Scientist: How does a small helical protein grip a surface made largely of loops, where charged side chains mingle with exposed backbone? The target is 8-oxo-dGTP diphosphatase from unclassified Oscillospiraceae, and the binder has 92 residues.

Target sequence: MSRFNITTECYIRRGDEILFIHKGRNDMNTGKYLGIGGHLEEGESPNECIVREIEEETGIRADEITGLRMRAVITFVNTVYEDEYIHLYEAEYIGTEDPSTRYCGEGELEWINKADIYSLPIWEGDKVMFDKMLESPDFFELKLTYDKDILTASKIY

Starting binder: MTAKELFAKVKKEVKKQWALSKLSNPEELKEFNKEADRFAKRVNRALAKYRDKGETPEALEEFVKEVEAHLEEYLRISSAIVDAAIARLAAQ

Co-folded model of the target and the binder:
Amino acid sequence: MSRFNITTECYIRRGDEILFIHKGRNDMNTGKYLGIGGHLEEGESPNECIVREIEEETGIRADEITGLRMRAVITFVNTVYEDEYIHLYEAEYIGTEDPSTRYCGEGELEWINKADIYSLPIWEGDKVMFDKMLESPDFFELKLTYDKDILTASKIY
Amino acid sequence: MTAKELFAKVKKEVKKQWALSKLSNPEELKEFNKEADRFAKRVNRALAKYRDKGETPEALEEFVKEVEAHLEEYLRISSAIVDAAIARLAAQ
């Protein structure tokens, strides 16, 4: 019987740019661009988790972001990798420093123009997610089904 | 050394270690990544301290010294993991 990992992920914007991690570690995500996030720790809410993960991965503090809000719950089901319930957030960076110059243990921090997102090496299911995020500010539910690296089904609720 | 220069140094050295980890078996890769996570947390704690002290020249000196010590230890430990993996493969 599989268990679902409970995770968070956030896309932080600065004008027309979004902060990504260009993954550098040798794992399933090597070379992909991902948002900021990670696993919930014991006793954490998703909000507490994403605030902690943002600071841990980027050095961005809670008072340097505004409009932090949950946009979706994403059910990630995979034949090879562990299943996840992902709590998707968005936020706006209002700090004065450039956090993309800092060390991130997961890879390189990069500001990417919204117009360039679909040309990045990203998971195919993330294209579905971005379509919905950019279309409307509303909360949504998304289920993504993969066979390893291949998206086999997607459904928005 | 500025904070930006320190980060550039750390990124450069860490990328070398990531390149070395490509041949590890799953358990060795897991051990390597655990140490990488520990190092990242130490750098972020040092950054938080530097910022809390107001980013003065004195705080910067402490930040650089602390991070360089963490980097030296991480490079030693991660290299030992890689060396053990190489020795295992050589014995096959």

Colleague: Each step mutates the template, the best binder so far. Every structure and outcome comes from computer prediction, with no lab measurement.

Scientist: Good or bad for binding: lysine 11 to arginine with aspartate 52 to serine?

Colleague: Bad, by prediction. On the binder's first helix, Arg11 still touches the target's Thr101 and Tyr103 but loses lysine's bonds to Glu108 and the Arg102 backbone. On the second helix, Ser52 gives up a salt bridge to target Arg61. Either loss could be responsible.

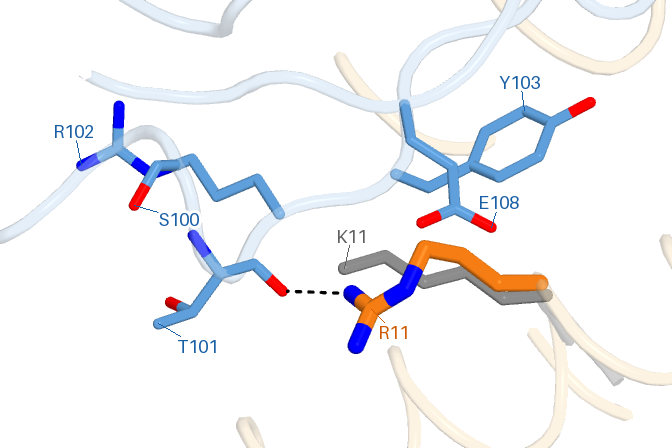
Lysine 11 to arginine near target Thr101, Tyr103 and Glu108, with the old side chain gray, the new orange and target residues blue. The close-ups each come from a single predicted structure, whose polar contacts are dashed; the text follows the consensus of the predictions, so the two can differ.

Scientist: What would you expect from glutamate 31 to arginine, alanine 36 to aspartate and aspartate 52 to glutamate?

Colleague: Weaker binding, likely. Asp36 gains a salt bridge to target Arg25, and position 31 stays out of contact. Glu52 loses target Arg61 despite keeping its charge, so side-chain length may matter there.

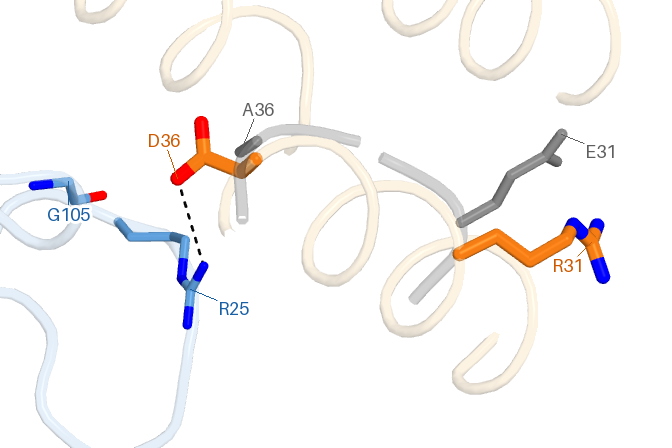
Alanine 36 to aspartate and glutamate 31 to arginine, with target Arg25 and Gly105.

Scientist: Are valine 10 to serine, leucine 29 to tyrosine and asparagine 44 to isoleucine likely to strengthen binding?

Colleague: No, they probably weaken it greatly. Ser10 abandons valine's nonpolar contact with target Tyr103, and Ile44 cannot make asparagine's hydrogen bond to the target's Glu56 backbone. Tyr29 adds a bond to the target's Asn26 backbone, apparently too little to compensate.

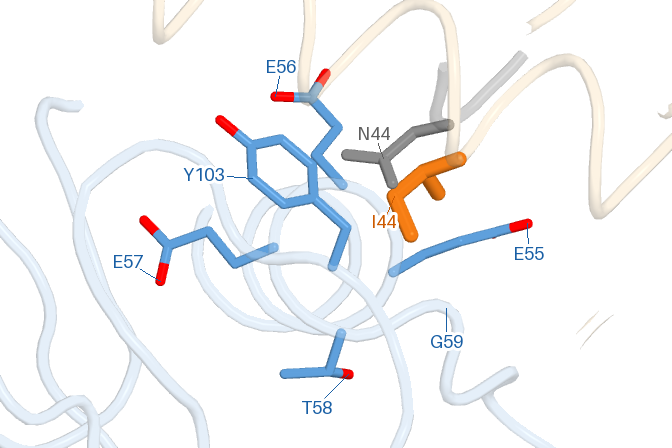
Asparagine 44 to isoleucine beside target Glu56 and Gly59.

Scientist: After valine 43 to tyrosine and arginine 51 to glutamine, does the binder attach better?

Colleague: No, far less well in the model. Arg51 bonds to the target's Gly59 backbone and pairs with Glu64 and Glu97, whereas neutral Gln51 manages only a hydrogen bond to Glu97. Tyr43 still meets target Tyr103, but its bulk may displace binder Lys11, which loses its backbone bonds.

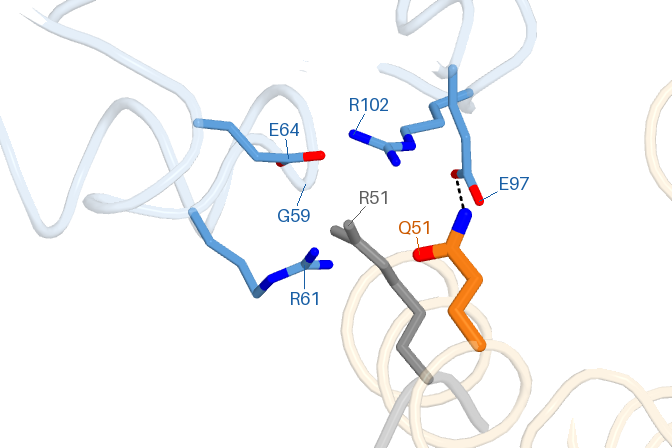
Arginine 51 to glutamine among target Gly59, Glu64 and Glu97.

Scientist: Do lysine 11 to serine and leucine 47 to glutamate leave the target bound more firmly than the template does?

Colleague: No, less firmly, as predicted. Serine seems too short for lysine's bonds to the target, and only grazes Tyr103. The design slips even though Glu47 forms a new salt bridge with target Arg102.

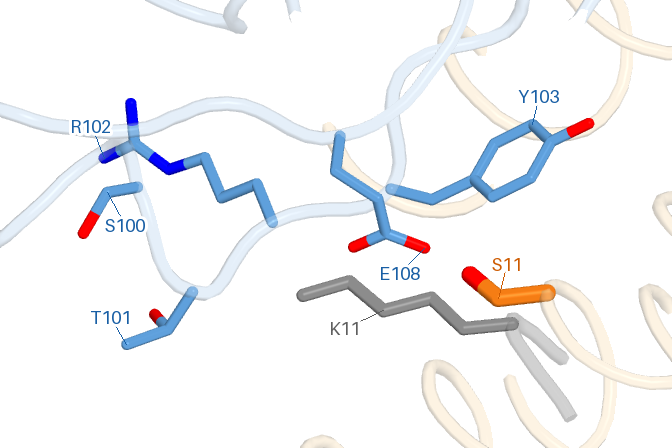
Lysine 11 to serine beside target Thr101, Arg102 and Tyr103.

Scientist: Good or bad: asparagine 44 to glutamine, arginine 45 to lysine and leucine 47 to phenylalanine?

Colleague: Neither, by prediction, so the template stays. Gln44 trades the target's Glu56 backbone for that of Arg102, Phe47 rests against Arg102, and position 45 remains uninvolved. The binder shifts, and its Phe7 and Val10 leave target Tyr103, perhaps cancelling any gain.

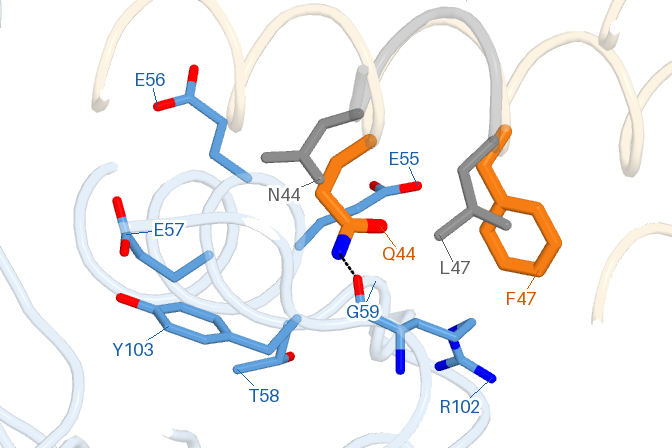
Asparagine 44 to glutamine and leucine 47 to phenylalanine, near target Glu56 and Arg102.

Scientist: What should I expect from lysine 15 to glutamine, asparagine 33 to isoleucine and arginine 51 to glutamine?

Colleague: Much weaker binding, likely. Losing two positive charges removes the salt bridges from Lys15 to target Glu108 and from Arg51 to target Glu64 and Glu97. Ile33 loses a hydrogen bond to target Arg25. Both Gln51 designs fare badly, though neither isolates that mutation.

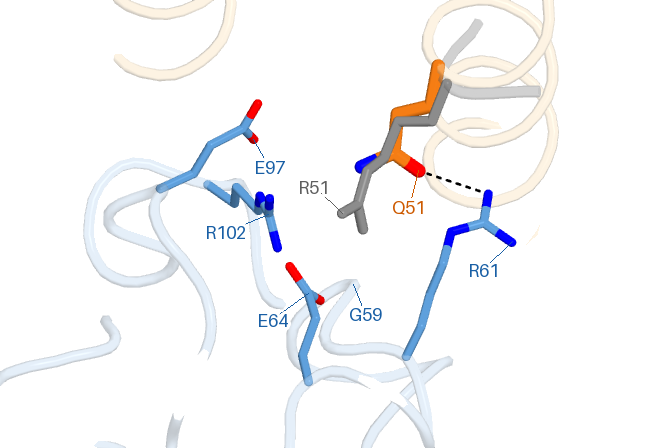
Arginine 51 to glutamine near target Arg61, Glu64 and Glu97.

Scientist: Are lysine 4 to glutamate, glutamate 28 to glutamine and asparagine 44 to glutamine likely to help?

Colleague: Yes, likely, and all three enter the template. Glu4 touches target Thr101, where lysine had no steady contact. The longer Gln44 lies against target Glu55 as well as Glu56, while position 28 stays clear. Gln44 also appears in a neutral step, so it cannot simply take the credit.

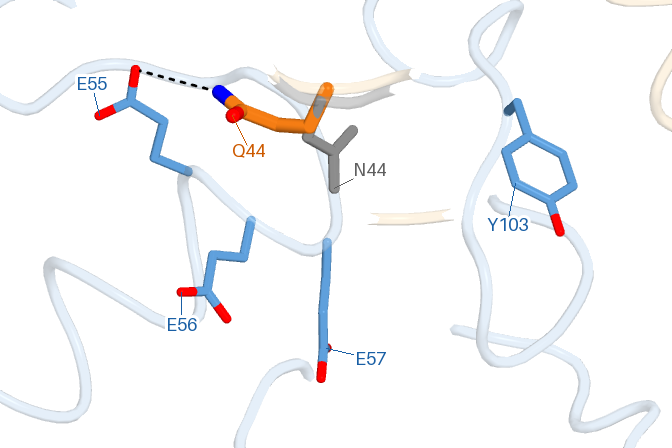
Asparagine 44 to glutamine beside target Glu55 and Glu56.

Scientist: Does the binder attach better after valine 14 to proline and glutamate 55 to aspartate?

Colleague: No, it is predicted to attach far less well, with no reliable placement to read contacts from. Val14 normally sits against target Tyr103, and proline could disrupt that helix. The binder's loop residue 55 stays acidic, so proline is the likelier culprit.

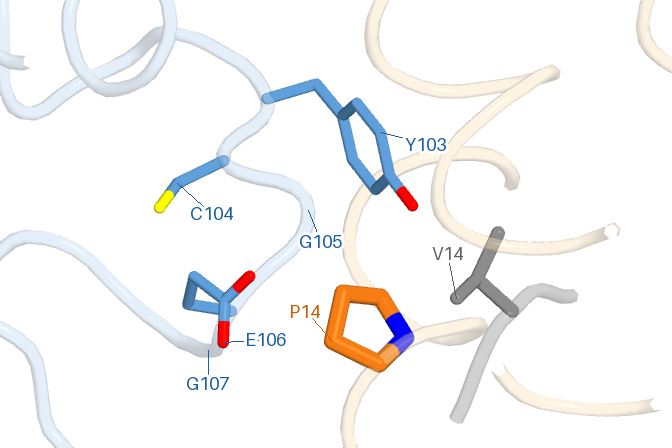
Valine 14 to proline, laid onto the earlier design's pose near target Tyr103.

Scientist: Is the target held more firmly with valine 14 to tyrosine and lysine 22 to asparagine?

Colleague: No, much less firmly in the model. Tyr14 lies against target Gly105 and Glu106 instead of Tyr103, and binder Val10 loses Tyr103 too, suggesting that the ring does not fit valine's space. Asn22 only brushes target Asn26, which lysine lay against.

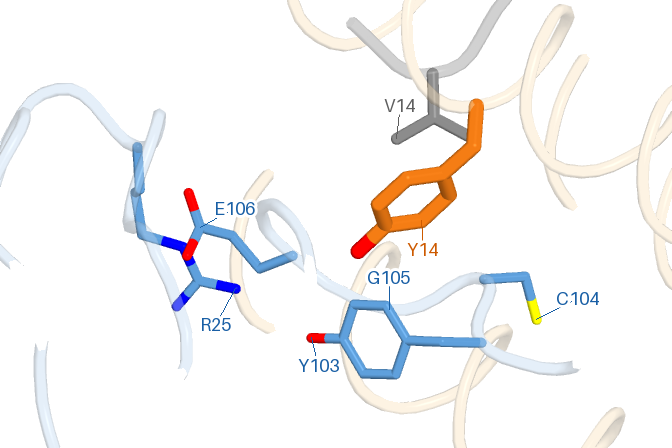
Valine 14 to tyrosine near target Tyr103, Gly105 and Glu106.

Scientist: Good or bad: glutamate 4 to serine, valine 10 to tryptophan and glutamine 44 to tyrosine?

Colleague: Very bad, by prediction. Ser4 loses target Thr101, and Trp10 loses target Tyr103. Tyr44 spreads along the target from Glu56 to Gly59 and bonds to the Cys104 backbone, but binder Lys11 loses contacts. The larger rings may push the helices out of position.

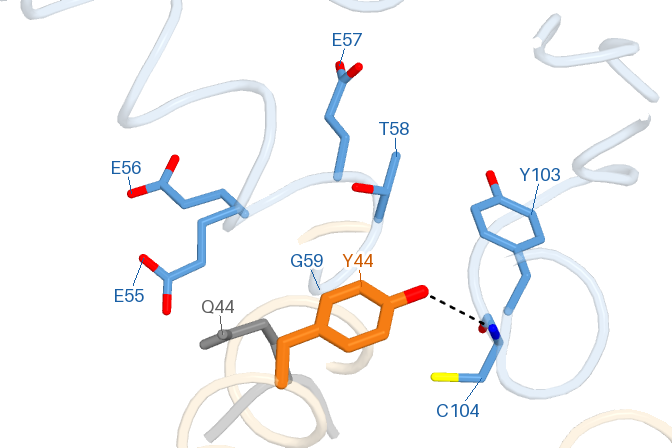
Glutamine 44 to tyrosine alongside target Glu56 through Gly59 and Cys104.

Scientist: What would you expect from glutamine 17 to isoleucine and serine 24 to leucine?

Colleague: Stronger binding, probably, and both join the template. Neither position has a steady target contact before or after, so the cause is unclear. Binder Lys11 gains a bond to the target's Ser100 backbone and contact with Arg102, possibly through a subtle adjustment of the fold.

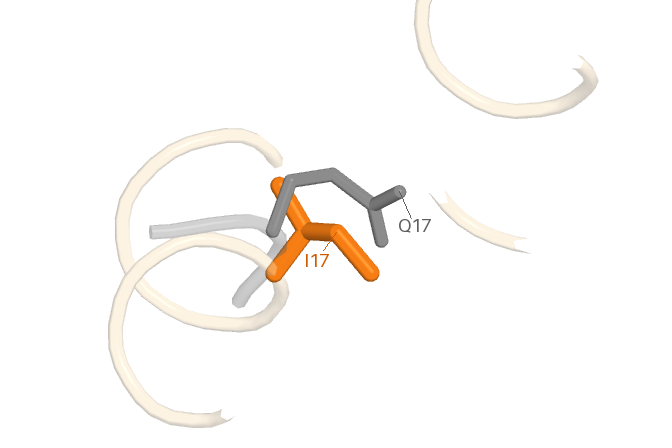
Glutamine 17 to isoleucine, with no target residue close enough to draw.

Scientist: Are tryptophan 18 to arginine, leucine 29 to methionine and asparagine 33 to aspartate likely to strengthen binding?

Colleague: No, they probably weaken it sharply. Trp18 covers the target's Gly24, Arg25, Gly105 and Glu106, where glycines plausibly let a flat ring lie close. Arg18 keeps only Glu106. Met29 loses target Asn26, Asp33 hardly reaches it, and the binder shifts.

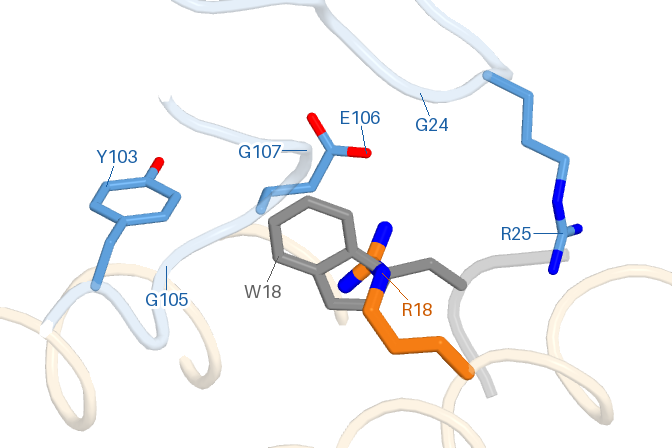
Tryptophan 18 to arginine near target Gly24, Arg25, Gly105 and Glu106.

Scientist: Does it attach better after lysine 15 to arginine, serine 21 to glutamine and glutamine 44 to lysine?

Colleague: No, about as before in the model, so none is kept. Arg15 preserves the salt bridge to target Glu108, Gln21 bonds to the target's Gly24 and Asn26 backbone, and Lys44 pairs with target Glu56. Binder Lys11 loses its hold on target Arg102 and Tyr103, which may offset those gains.

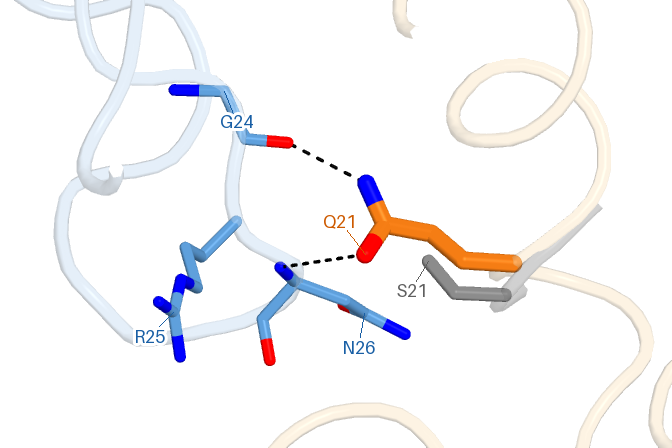
Serine 21 to glutamine beside target Gly24, Arg25 and Asn26.

Scientist: Do leucine 29 to isoleucine and aspartate 37 to asparagine give a firmer hold than the template?

Colleague: No, a far looser one is predicted, conservative as they look. Ile29 loses leucine's contact with target Asn26. Asn37 reduces a salt bridge with target Arg25 to a hydrogen bond, and escaping the like charge of target Glu106 does not appear to make up for it.

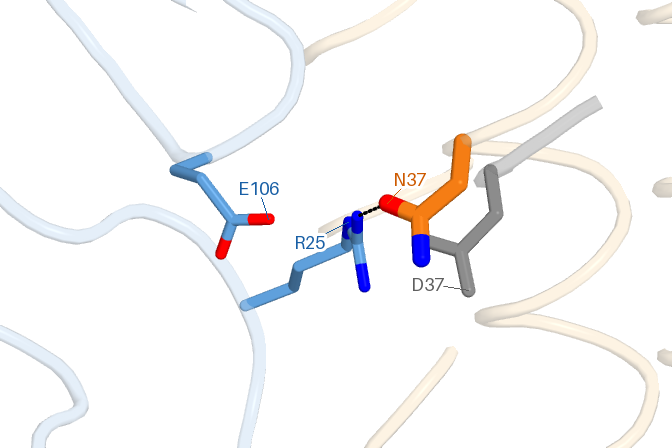
Aspartate 37 to asparagine near target Arg25 and Glu106.

Scientist: Good or bad: alanine 36 to phenylalanine and phenylalanine 39 to leucine?

Colleague: Very bad, by prediction. Alanine only skims target Arg25, while Phe36 meets target Gly105. Leu39 loses the aromatic contact with target Tyr103, as if too small, and binder Val10 leaves that tyrosine too.

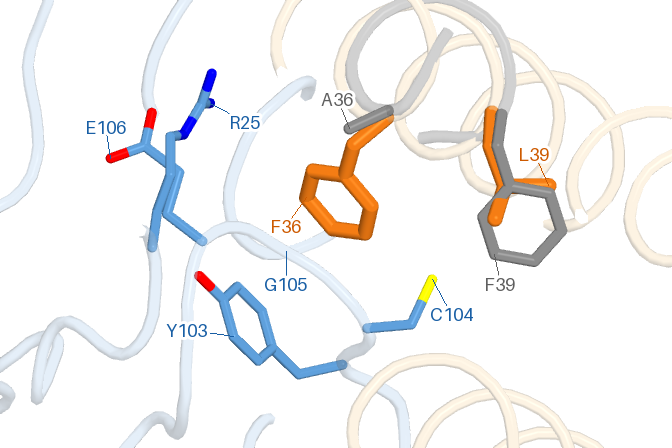
Alanine 36 to phenylalanine and phenylalanine 39 to leucine, near target Tyr103 and Gly105.

Scientist: Which design comes out best overall?

Colleague: The template carrying Glu4, Ile17, Leu24, Gln28 and Gln44. It is predicted to bind far better than the start, with a confidently modelled interface.

Final binder: MTAEELFAKVKKEVKKIWALSKLLNPEQLKEFNKEADRFAKRVQRALAKYRDKGETPEALEEFVKEVEAHLEEYLRISSAIVDAAIARLAAQ

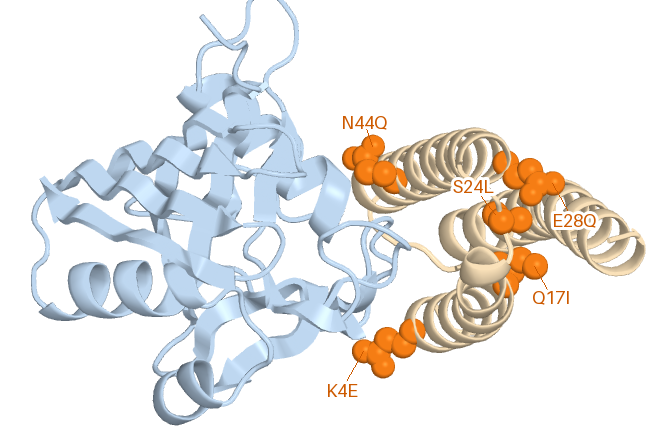
The final complex, with the target pale blue, the binder pale orange and side chains changed from the start as orange spheres.

Scientist: What does this target want from a binder?

Colleague: Mutations come in groups, so individual roles are inferred. The predictions favor enclosing the target's Tyr103 with the binder's Phe7, Val10, Val14, Phe39 and Val43, while Trp18 covers the nearby glycines and Leu29 meets target Asn26.

Around that center they favor Lys11 for the target backbone from Ser100 to Arg102, a positive residue at 15 for target Glu108, and Arg51 for target Glu64 and Glu97. Asp37 and Asp52 suit target Arg25 and Arg61, respectively. Position 44 does best with a flexible polar side chain, and the combinations bringing in Glu4, Ile17 and Leu24 are worth keeping.

They disfavor proline at 14, large rings in place of the valines, neutralizing those charged positions, and adding outlying contacts at the expense of the cluster around target Tyr103.